Designing a minibinder against bacterial beta-hydroxyacyl-ACP dehydratase

This site on beta-hydroxyacyl-ACP dehydratase, an enzyme of bacterial fatty acid synthesis, poses a problem of mixed chemistry. Nonpolar side chains, charged groups and exposed backbone lie close together, and a 64-residue binder must find a way to fit among them.

Target sequence: MTEYWQDLKLEGKETSGRLVAKALFAPKSLWFSGHFPGYPIVPGVALLYLVAEVLRRGEAEGDRMTVESIRRVRFRQPVRPGDSLTVLVSTEEGGRDGAYLFRLLSGEETVCTGSVLARLDRSVDAR

Starting binder: MELIFEFWDEVQLADGEYVEALVKVYATPEGKLKVEADGVDLSPAAEELVRRIAHAIRYGVPLQ

The two are predicted to dock like this:
Amino acid sequence: MTEYWQDLKLEGKETSGRLVAKALFAPKSLWFSGHFPGYPIVPGVALLYLVAEVLRRGEAEGDRMTVESIRRVRFRQPVRPGDSLTVLVSTEEGGRDGAYLFRLLSGEETVCTGSVLARLDRSVDAR
Amino acid sequence: MELIFEFWDEVQLADGEYVEALVKVYATPEGKLKVEADGVDLSPAAEELVRRIAHAIRYGVPLQ
């Protein structure tokens, strides 16, 4: 009922401020409901949604965050249903406020990297 | 329009085939999202799915 498209568990925030989460795209998830028959790979847009979810759950006032852009996305390896992922999100060193770097791991292997620019909204918006 | 998301992905074309394509999502001045894939015609279903997910990414609204 709260599982829209994947299982996600935020494990915490490191002293450095780096967010760490564990995630799984179960074969029964909505990502595979009739949309990718014979296609055993998690869509790239699903991985980006996962990163945004980690940011919103992990950052102060993250529920008021607008994701301005996601850039420099590189997929290094395919992700299959059932793979356990570690999601790492850090502020970008020397970057403007709201700049983040992300890395997704399967085991110890990097599967996806990129950057996010996000903005905290000044007023309460529809969520 | 402003390019907000750029990533390659497996997408369904208008003819029903699946290909890897560079997907681009733009925000219009009115705040609407437009989805393209370089050099290919997305199926209406693929375009709508990417647009809906991109909207959820940008604004934090739940997926339906």

The binder meets the target mainly through its first strand and its helix. All structures and outcomes are computed rather than measured, with each effect drawn from a comparison of modelled interfaces. Every candidate is made from and judged against the parent sequence, the best design so far. Mutations are always in the binder.

1. E to T at position 36 changes a third-strand residue with no steady target contact. Will the target be bound less tightly? Prediction: No, about equally tightly. Threonine makes no lasting contact either, which probably explains the result. The parent sequence stays.

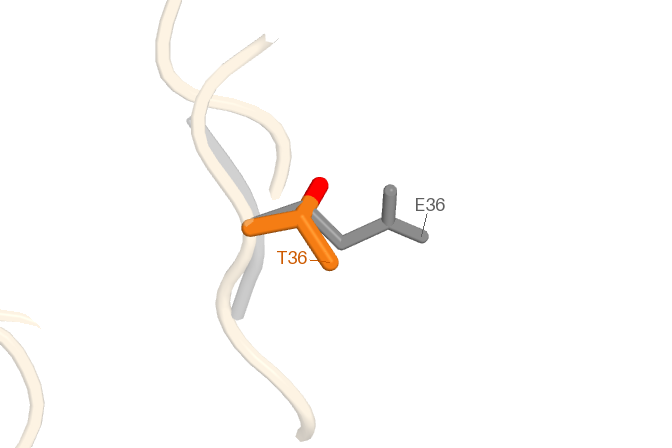
E to T at position 36, old side chain gray and new orange; target residues, otherwise blue, are too distant to be drawn. Dashes in these pictures mark polar contacts in a single prediction; some don't hold up in repeat predictions, and the text doesn't count them.

2. I to A at position 53 shortens a helix residue that rests against target W31 and V45. Is the candidate a stronger binder, a weaker binder, or unchanged? Prediction: A stronger binder. Alanine keeps both contacts, while binder L49 reaches target W31 and binder I57 reaches target A52. The smaller side chain may let the helix settle more snugly. The mutation is carried forward.

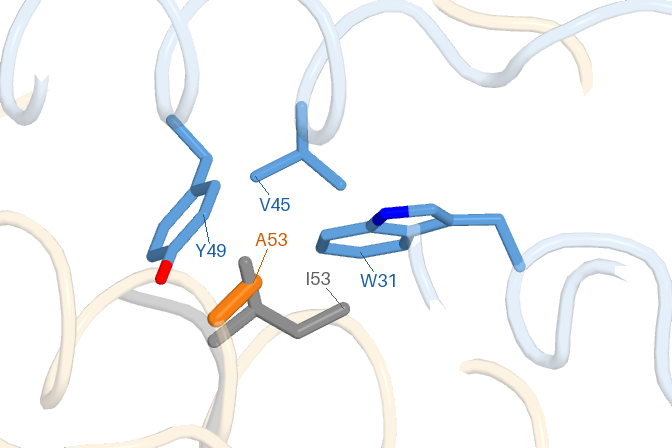
I to A at position 53, with target W31, V45 and Y49.

3. This candidate combines E to Q at position 6, E to R at position 10 and A to E at position 53. On the first strand, E6 grazes target I70 and V73, and E10 meets target F36; A53 touches target W31 and V45. Do the mutations impair binding? Prediction: Yes, severely. Q6 and R10 keep their partners, but binder E53 trades target W31 for Y4, and binder L63 loses target W5, W31 and Y49. A charge beside nonpolar residues is a plausible cause, though it is not tested alone. None is kept.

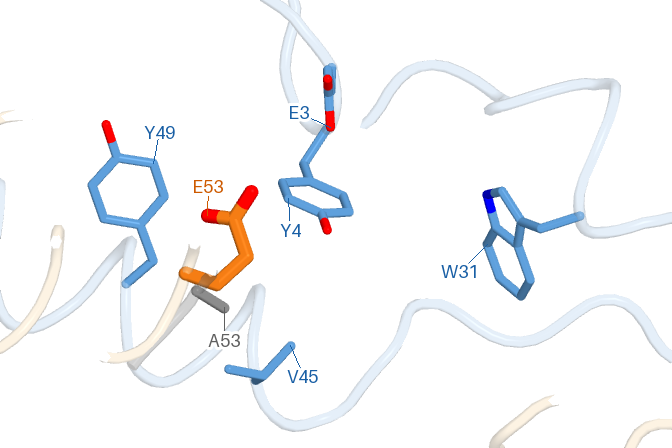
A to E at position 53, with target Y4, W31 and V45.

4. F to I at position 7 comes with A to L at position 56. The strand's F7 sits against target V45, L48, V73 and F75, and the helix's A56 against target Y49. What is the likely effect? Prediction: A gain in binding. I7 adds target G44, while L56 adds target Y4 and a backbone hydrogen bond to target R56. Binder F5 shifts from target V67 and S69 to V45 and L48. The nonpolar surfaces may mesh better, but neither mutation can take sole credit. Both join the parent sequence.

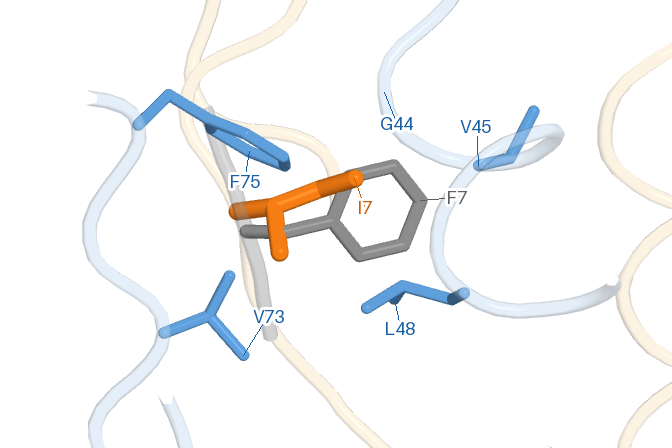
F to I at position 7, with target G44, V45, L48, V73 and F75.

5. Take F to V at position 5, E to N at position 10 and G to A at position 60. F5 lies against target V45, L48 and I70, E10 meets target Y39, and the loop's G60 skims target R56. What is the verdict? Prediction: Unfavourable, with much weaker binding. V5 only brushes L48 and I70, N10 has no steady partner, and although A60 meets R56, binder R58 loses backbone hydrogen bonds to target R56 and V67. Losing the ring and stiffening the loop could both contribute. The candidate is dropped.

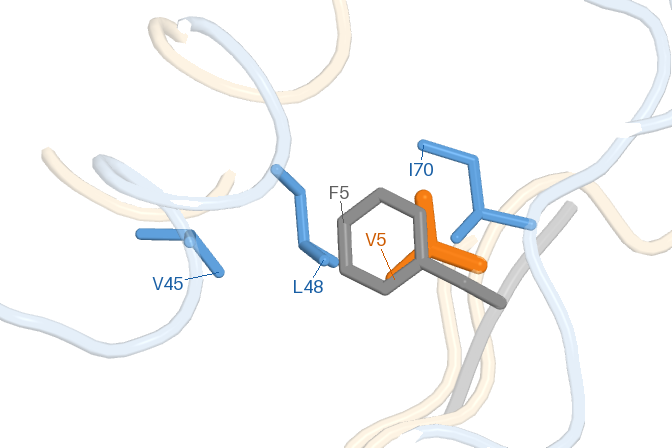
F to V at position 5, with target V45, L48 and I70.

6. A to L at position 45 enlarges a helix residue that just reaches target H35. Would it raise or lower binding? Prediction: Neither, most likely. Leucine only grazes target G34, so it probably buries little extra surface. The parent sequence stays.

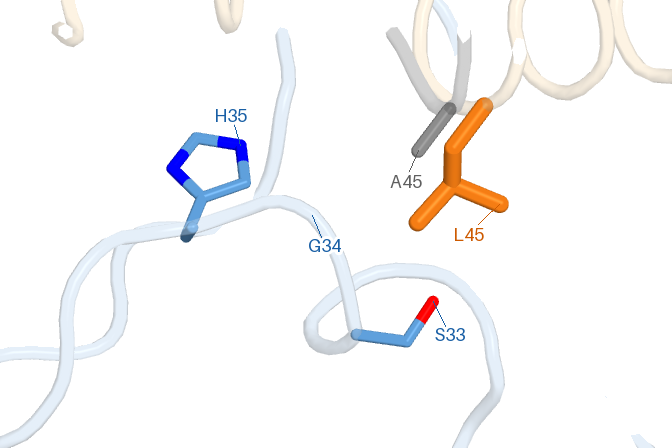
A to L at position 45, with target S33, G34 and H35.

7. L to F at position 49 alters a helix residue that leans on target W31. Will the target be bound less tightly? Prediction: No, more tightly. Phenylalanine keeps W31 and adds target F36, P43 and V45. Its broad ring seems to cover a nonpolar patch that leucine only partly reaches. This becomes the parent sequence.

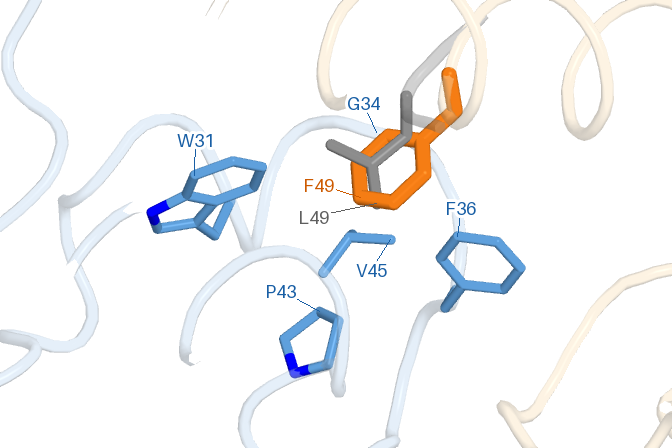
L to F at position 49, with target W31, F36, P43 and V45.

8. L to F at position 56 replaces a leucine now touching target W5 and Y49. Does it give a stronger binder, a weaker binder, or no change? Prediction: A weaker binder. F56 keeps Y49 and gains a backbone hydrogen bond to target R56 but loses W5, and binder I57 leaves target V45. The rigid ring may fit poorly enough to disturb its neighbour. Leucine stays.

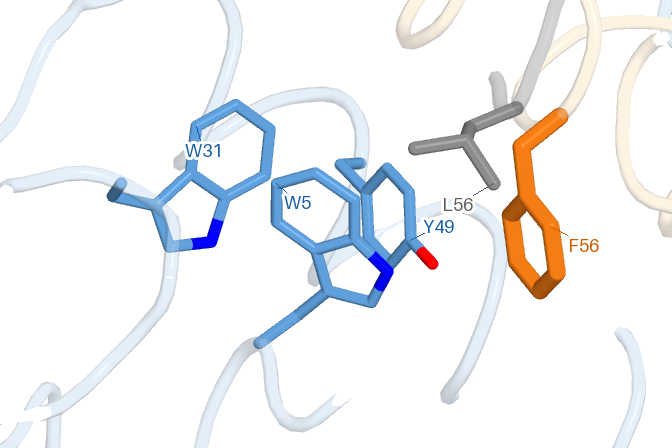
L to F at position 56, with target W5, W31 and Y49.

9. This candidate has I to T at position 4, E to Q at position 10 and I to M at position 57. I4 pairs backbones with target I70, E10 skims target Y39, and I57 nestles against target V45, L48 and Y49. Is binding impaired? Prediction: Yes, greatly. T4 keeps the pairing, Q10 brushes target F36, and M57 exchanges V45 for I70. Binder R58 also loses a hydrogen bond to target V67. Methionine may unseat the helix, but the three effects cannot be separated. None is kept.

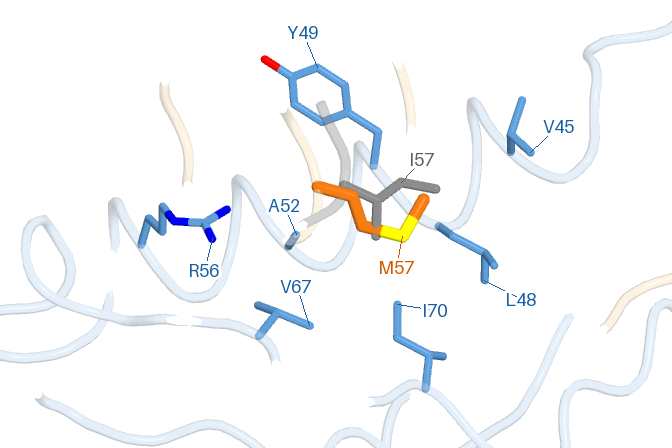
I to M at position 57, with target V45, L48, Y49 and I70.

10. I to W at position 7 accompanies V to K at position 61. I7 contacts target G44, V45, L48, V73 and F75, while the loop's V61 has no steady partner. What is the likely effect? Prediction: A loss in binding. W7 touches the same residues and K61 stays free, but binder F5 slides from target V45 and L48 to V67 and S69. Crowding by tryptophan is a possible reason, although this pair does not isolate it. The parent sequence stays.

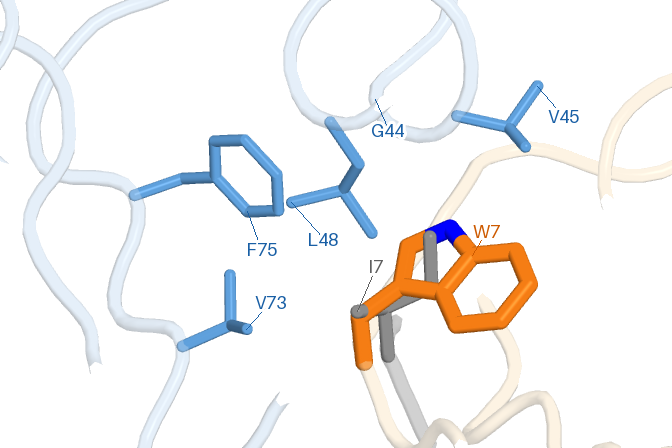
I to W at position 7, with target G44, V45, L48, V73 and F75.

11. Consider D to E at position 9, A to L at position 27 and E to T at position 36. D9 hydrogen-bonds to the backbone of target G44 and V45; the other two lack steady target contacts. What is the verdict? Prediction: Favourable, as binding improves. E9 keeps those bonds and also rests on target P43, while L27 and T36 remain off the interface. Glutamate's longer reach may help, though an effect on the binder's own fold is also possible. All three are carried forward.

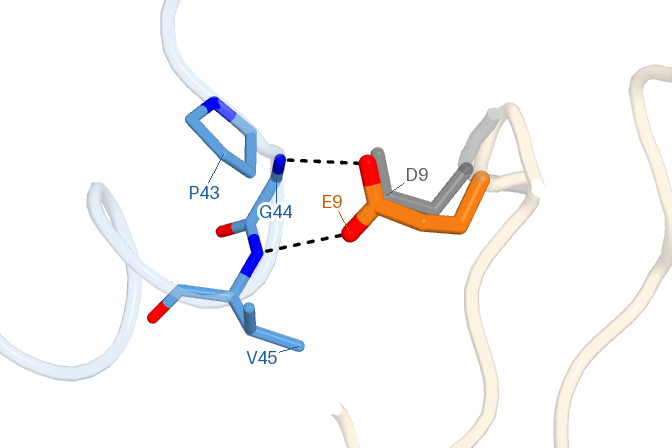
D to E at position 9, with target P43, G44 and V45.

12. E to D at position 10 shortens a residue that now has no lasting target contact. Would it raise or lower binding? Prediction: Neither; binding stays about level. Aspartate keeps the charge and is likewise unengaged, so the target probably sees little difference. E10 stays.

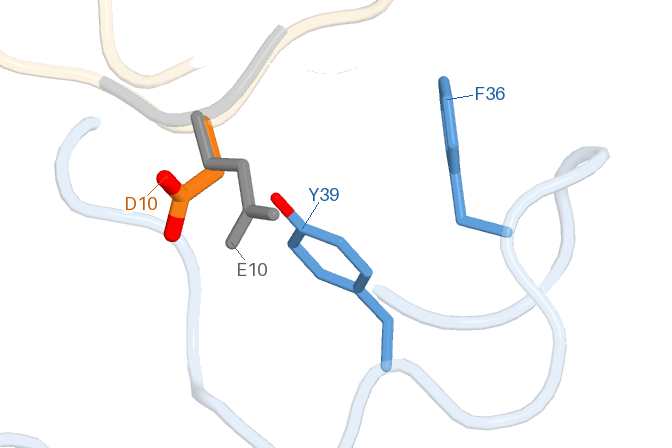
E to D at position 10, with target F36 and Y39.

13. F to K at position 5 replaces the ring lying against target V45, L48 and I70. Will the target be bound less tightly? Prediction: Yes, far less tightly. The candidate cannot be placed reliably on the target, so its contacts are unknown. Burying a charge among these nonpolar residues would presumably be costly. F5 stays.

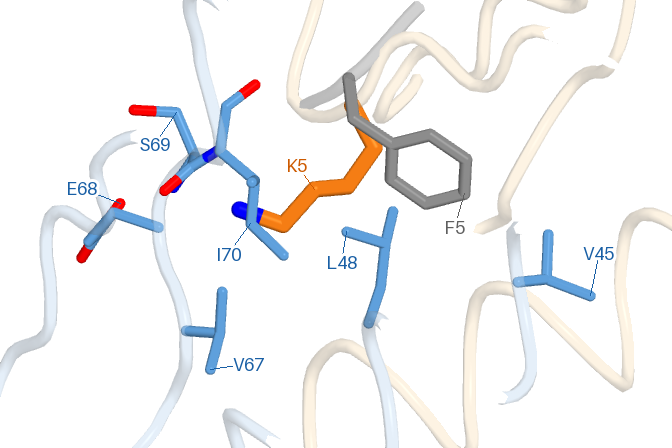
F to K at position 5, laid onto the parent sequence's pose, with target V45, L48 and I70.

14. L to H at position 56 comes with I to V at position 57. L56 touches target W5, W31 and Y49, and I57 touches target V45, L48, Y49 and V67. Stronger binder, weaker binder, or no change? Prediction: A much weaker binder. H56 loses W31, and V57 loses V45 and V67. Added polarity and shorter reach may each erode the helix's nonpolar contact. Neither is kept.

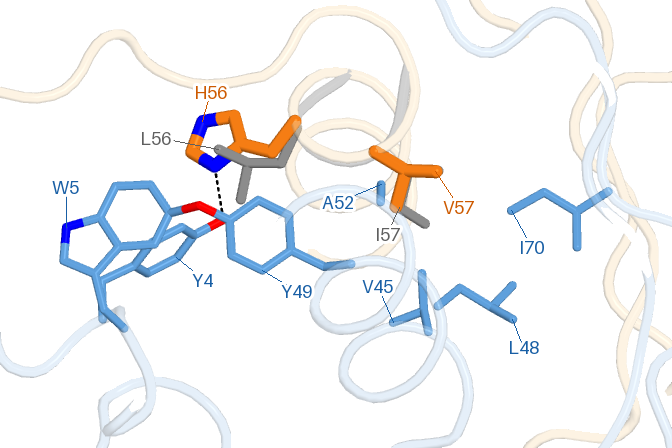
L to H at position 56 and I to V at position 57, with target W5, V45, L48 and Y49.

15. I to W at position 7 now appears alone, with the isoleucine still against target G44, V45, L48, V73 and F75. Does it impair binding? Prediction: Yes, binding is impaired. W7 loses G44, and binder F5 again moves from target V45 and L48 to V67 and S69. F5 also touches that pair when position 7 is phenylalanine, suggesting that a ring here displaces it. I7 stays.

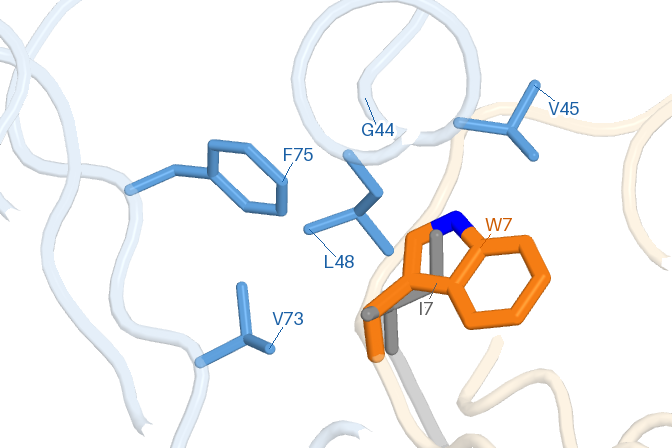
I to W at position 7, with target G44, V45, L48, V73 and F75.

16. I to W at position 4 changes the residue whose backbone pairs with target I70. What is the likely effect? Prediction: A large loss in binding. The pairing disappears as W4 leans on target V67 and hydrogen-bonds to the backbone of target V67 and E68. Binder F5 loses target V45, and binder I7 loses target V73. The bulky ring may pull the strand out of line. The candidate is dropped.

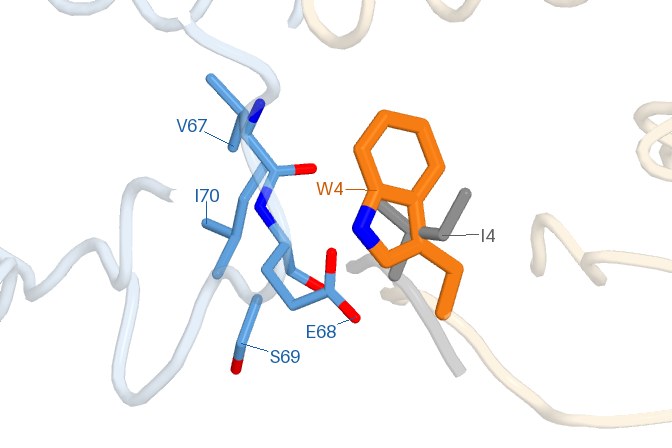
I to W at position 4, with target V67, E68, S69 and I70.

17. I to P at position 4 alters the same backbone partner of target I70. What is the verdict? Prediction: Unfavourable, with weaker binding. P4 retains a backbone hydrogen bond with I70 and adds one to target R71, while binder I7 loses target V73. These contacts do not clearly explain the result; proline's constrained backbone may suit a strand poorly. I4 stays.

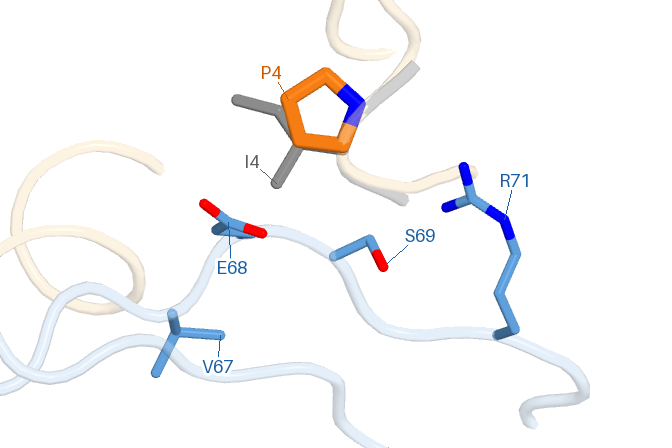
I to P at position 4, with target V67, E68, S69 and R71.

18. E to Y at position 9 replaces the glutamate that touches target P43 and bonds to the backbone of target G44 and V45. Would it raise or lower binding? Prediction: Lower it sharply. Tyrosine loses those bonds and only skims P43 and V45, and binder I7 parts from target G44, V45 and L48. The carboxylate probably anchors this end of the strand by accepting hydrogen bonds from backbone amides. E9 stays.

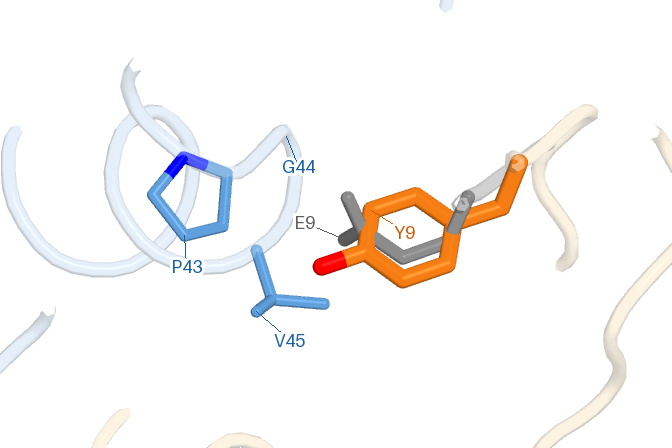
E to Y at position 9, with target P43, G44 and V45.

The best design is candidate 11, which differs from the start by I7, E9, L27, T36, F49, A53 and L56. It is predicted to bind far better than the starting binder, and its interface is modelled with confidence.

Final sequence: MELIFEIWEEVQLADGEYVEALVKVYLTPEGKLKVTADGVDLSPAAEEFVRRAAHLIRYGVPLQ

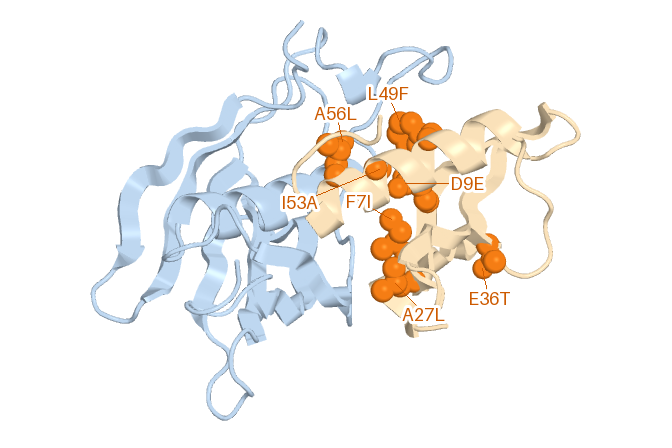
The final complex, target pale blue and binder pale orange, with side chains that differ from the start as orange spheres.

Along the binder's first strand, the predictions favor a strand-forming isoleucine at position 4, paired by its backbone with target I70. They favor phenylalanine at position 5 and isoleucine at position 7 over the nonpolar surface around target V45 and L48, and an acidic side chain at position 9 facing the backbone of target G44 and V45.

On the helix, they favor phenylalanine at position 49 and a small alanine at position 53, both against target W31 and V45. Leucine at position 56 and isoleucine at position 57 cover target Y49 and its neighbours, while the backbone of binder R58 bonds to target R56 and V67. The single mutations at positions 10, 36 and 45 make little predicted difference.

The predictions argue against tryptophan or proline at position 4, lysine at 5, tryptophan at 7, tyrosine at 9 and phenylalanine at 56. Valine at 5, glutamate at 53, histidine at 56 and methionine or valine at 57 also look risky, although each appears only alongside other mutations.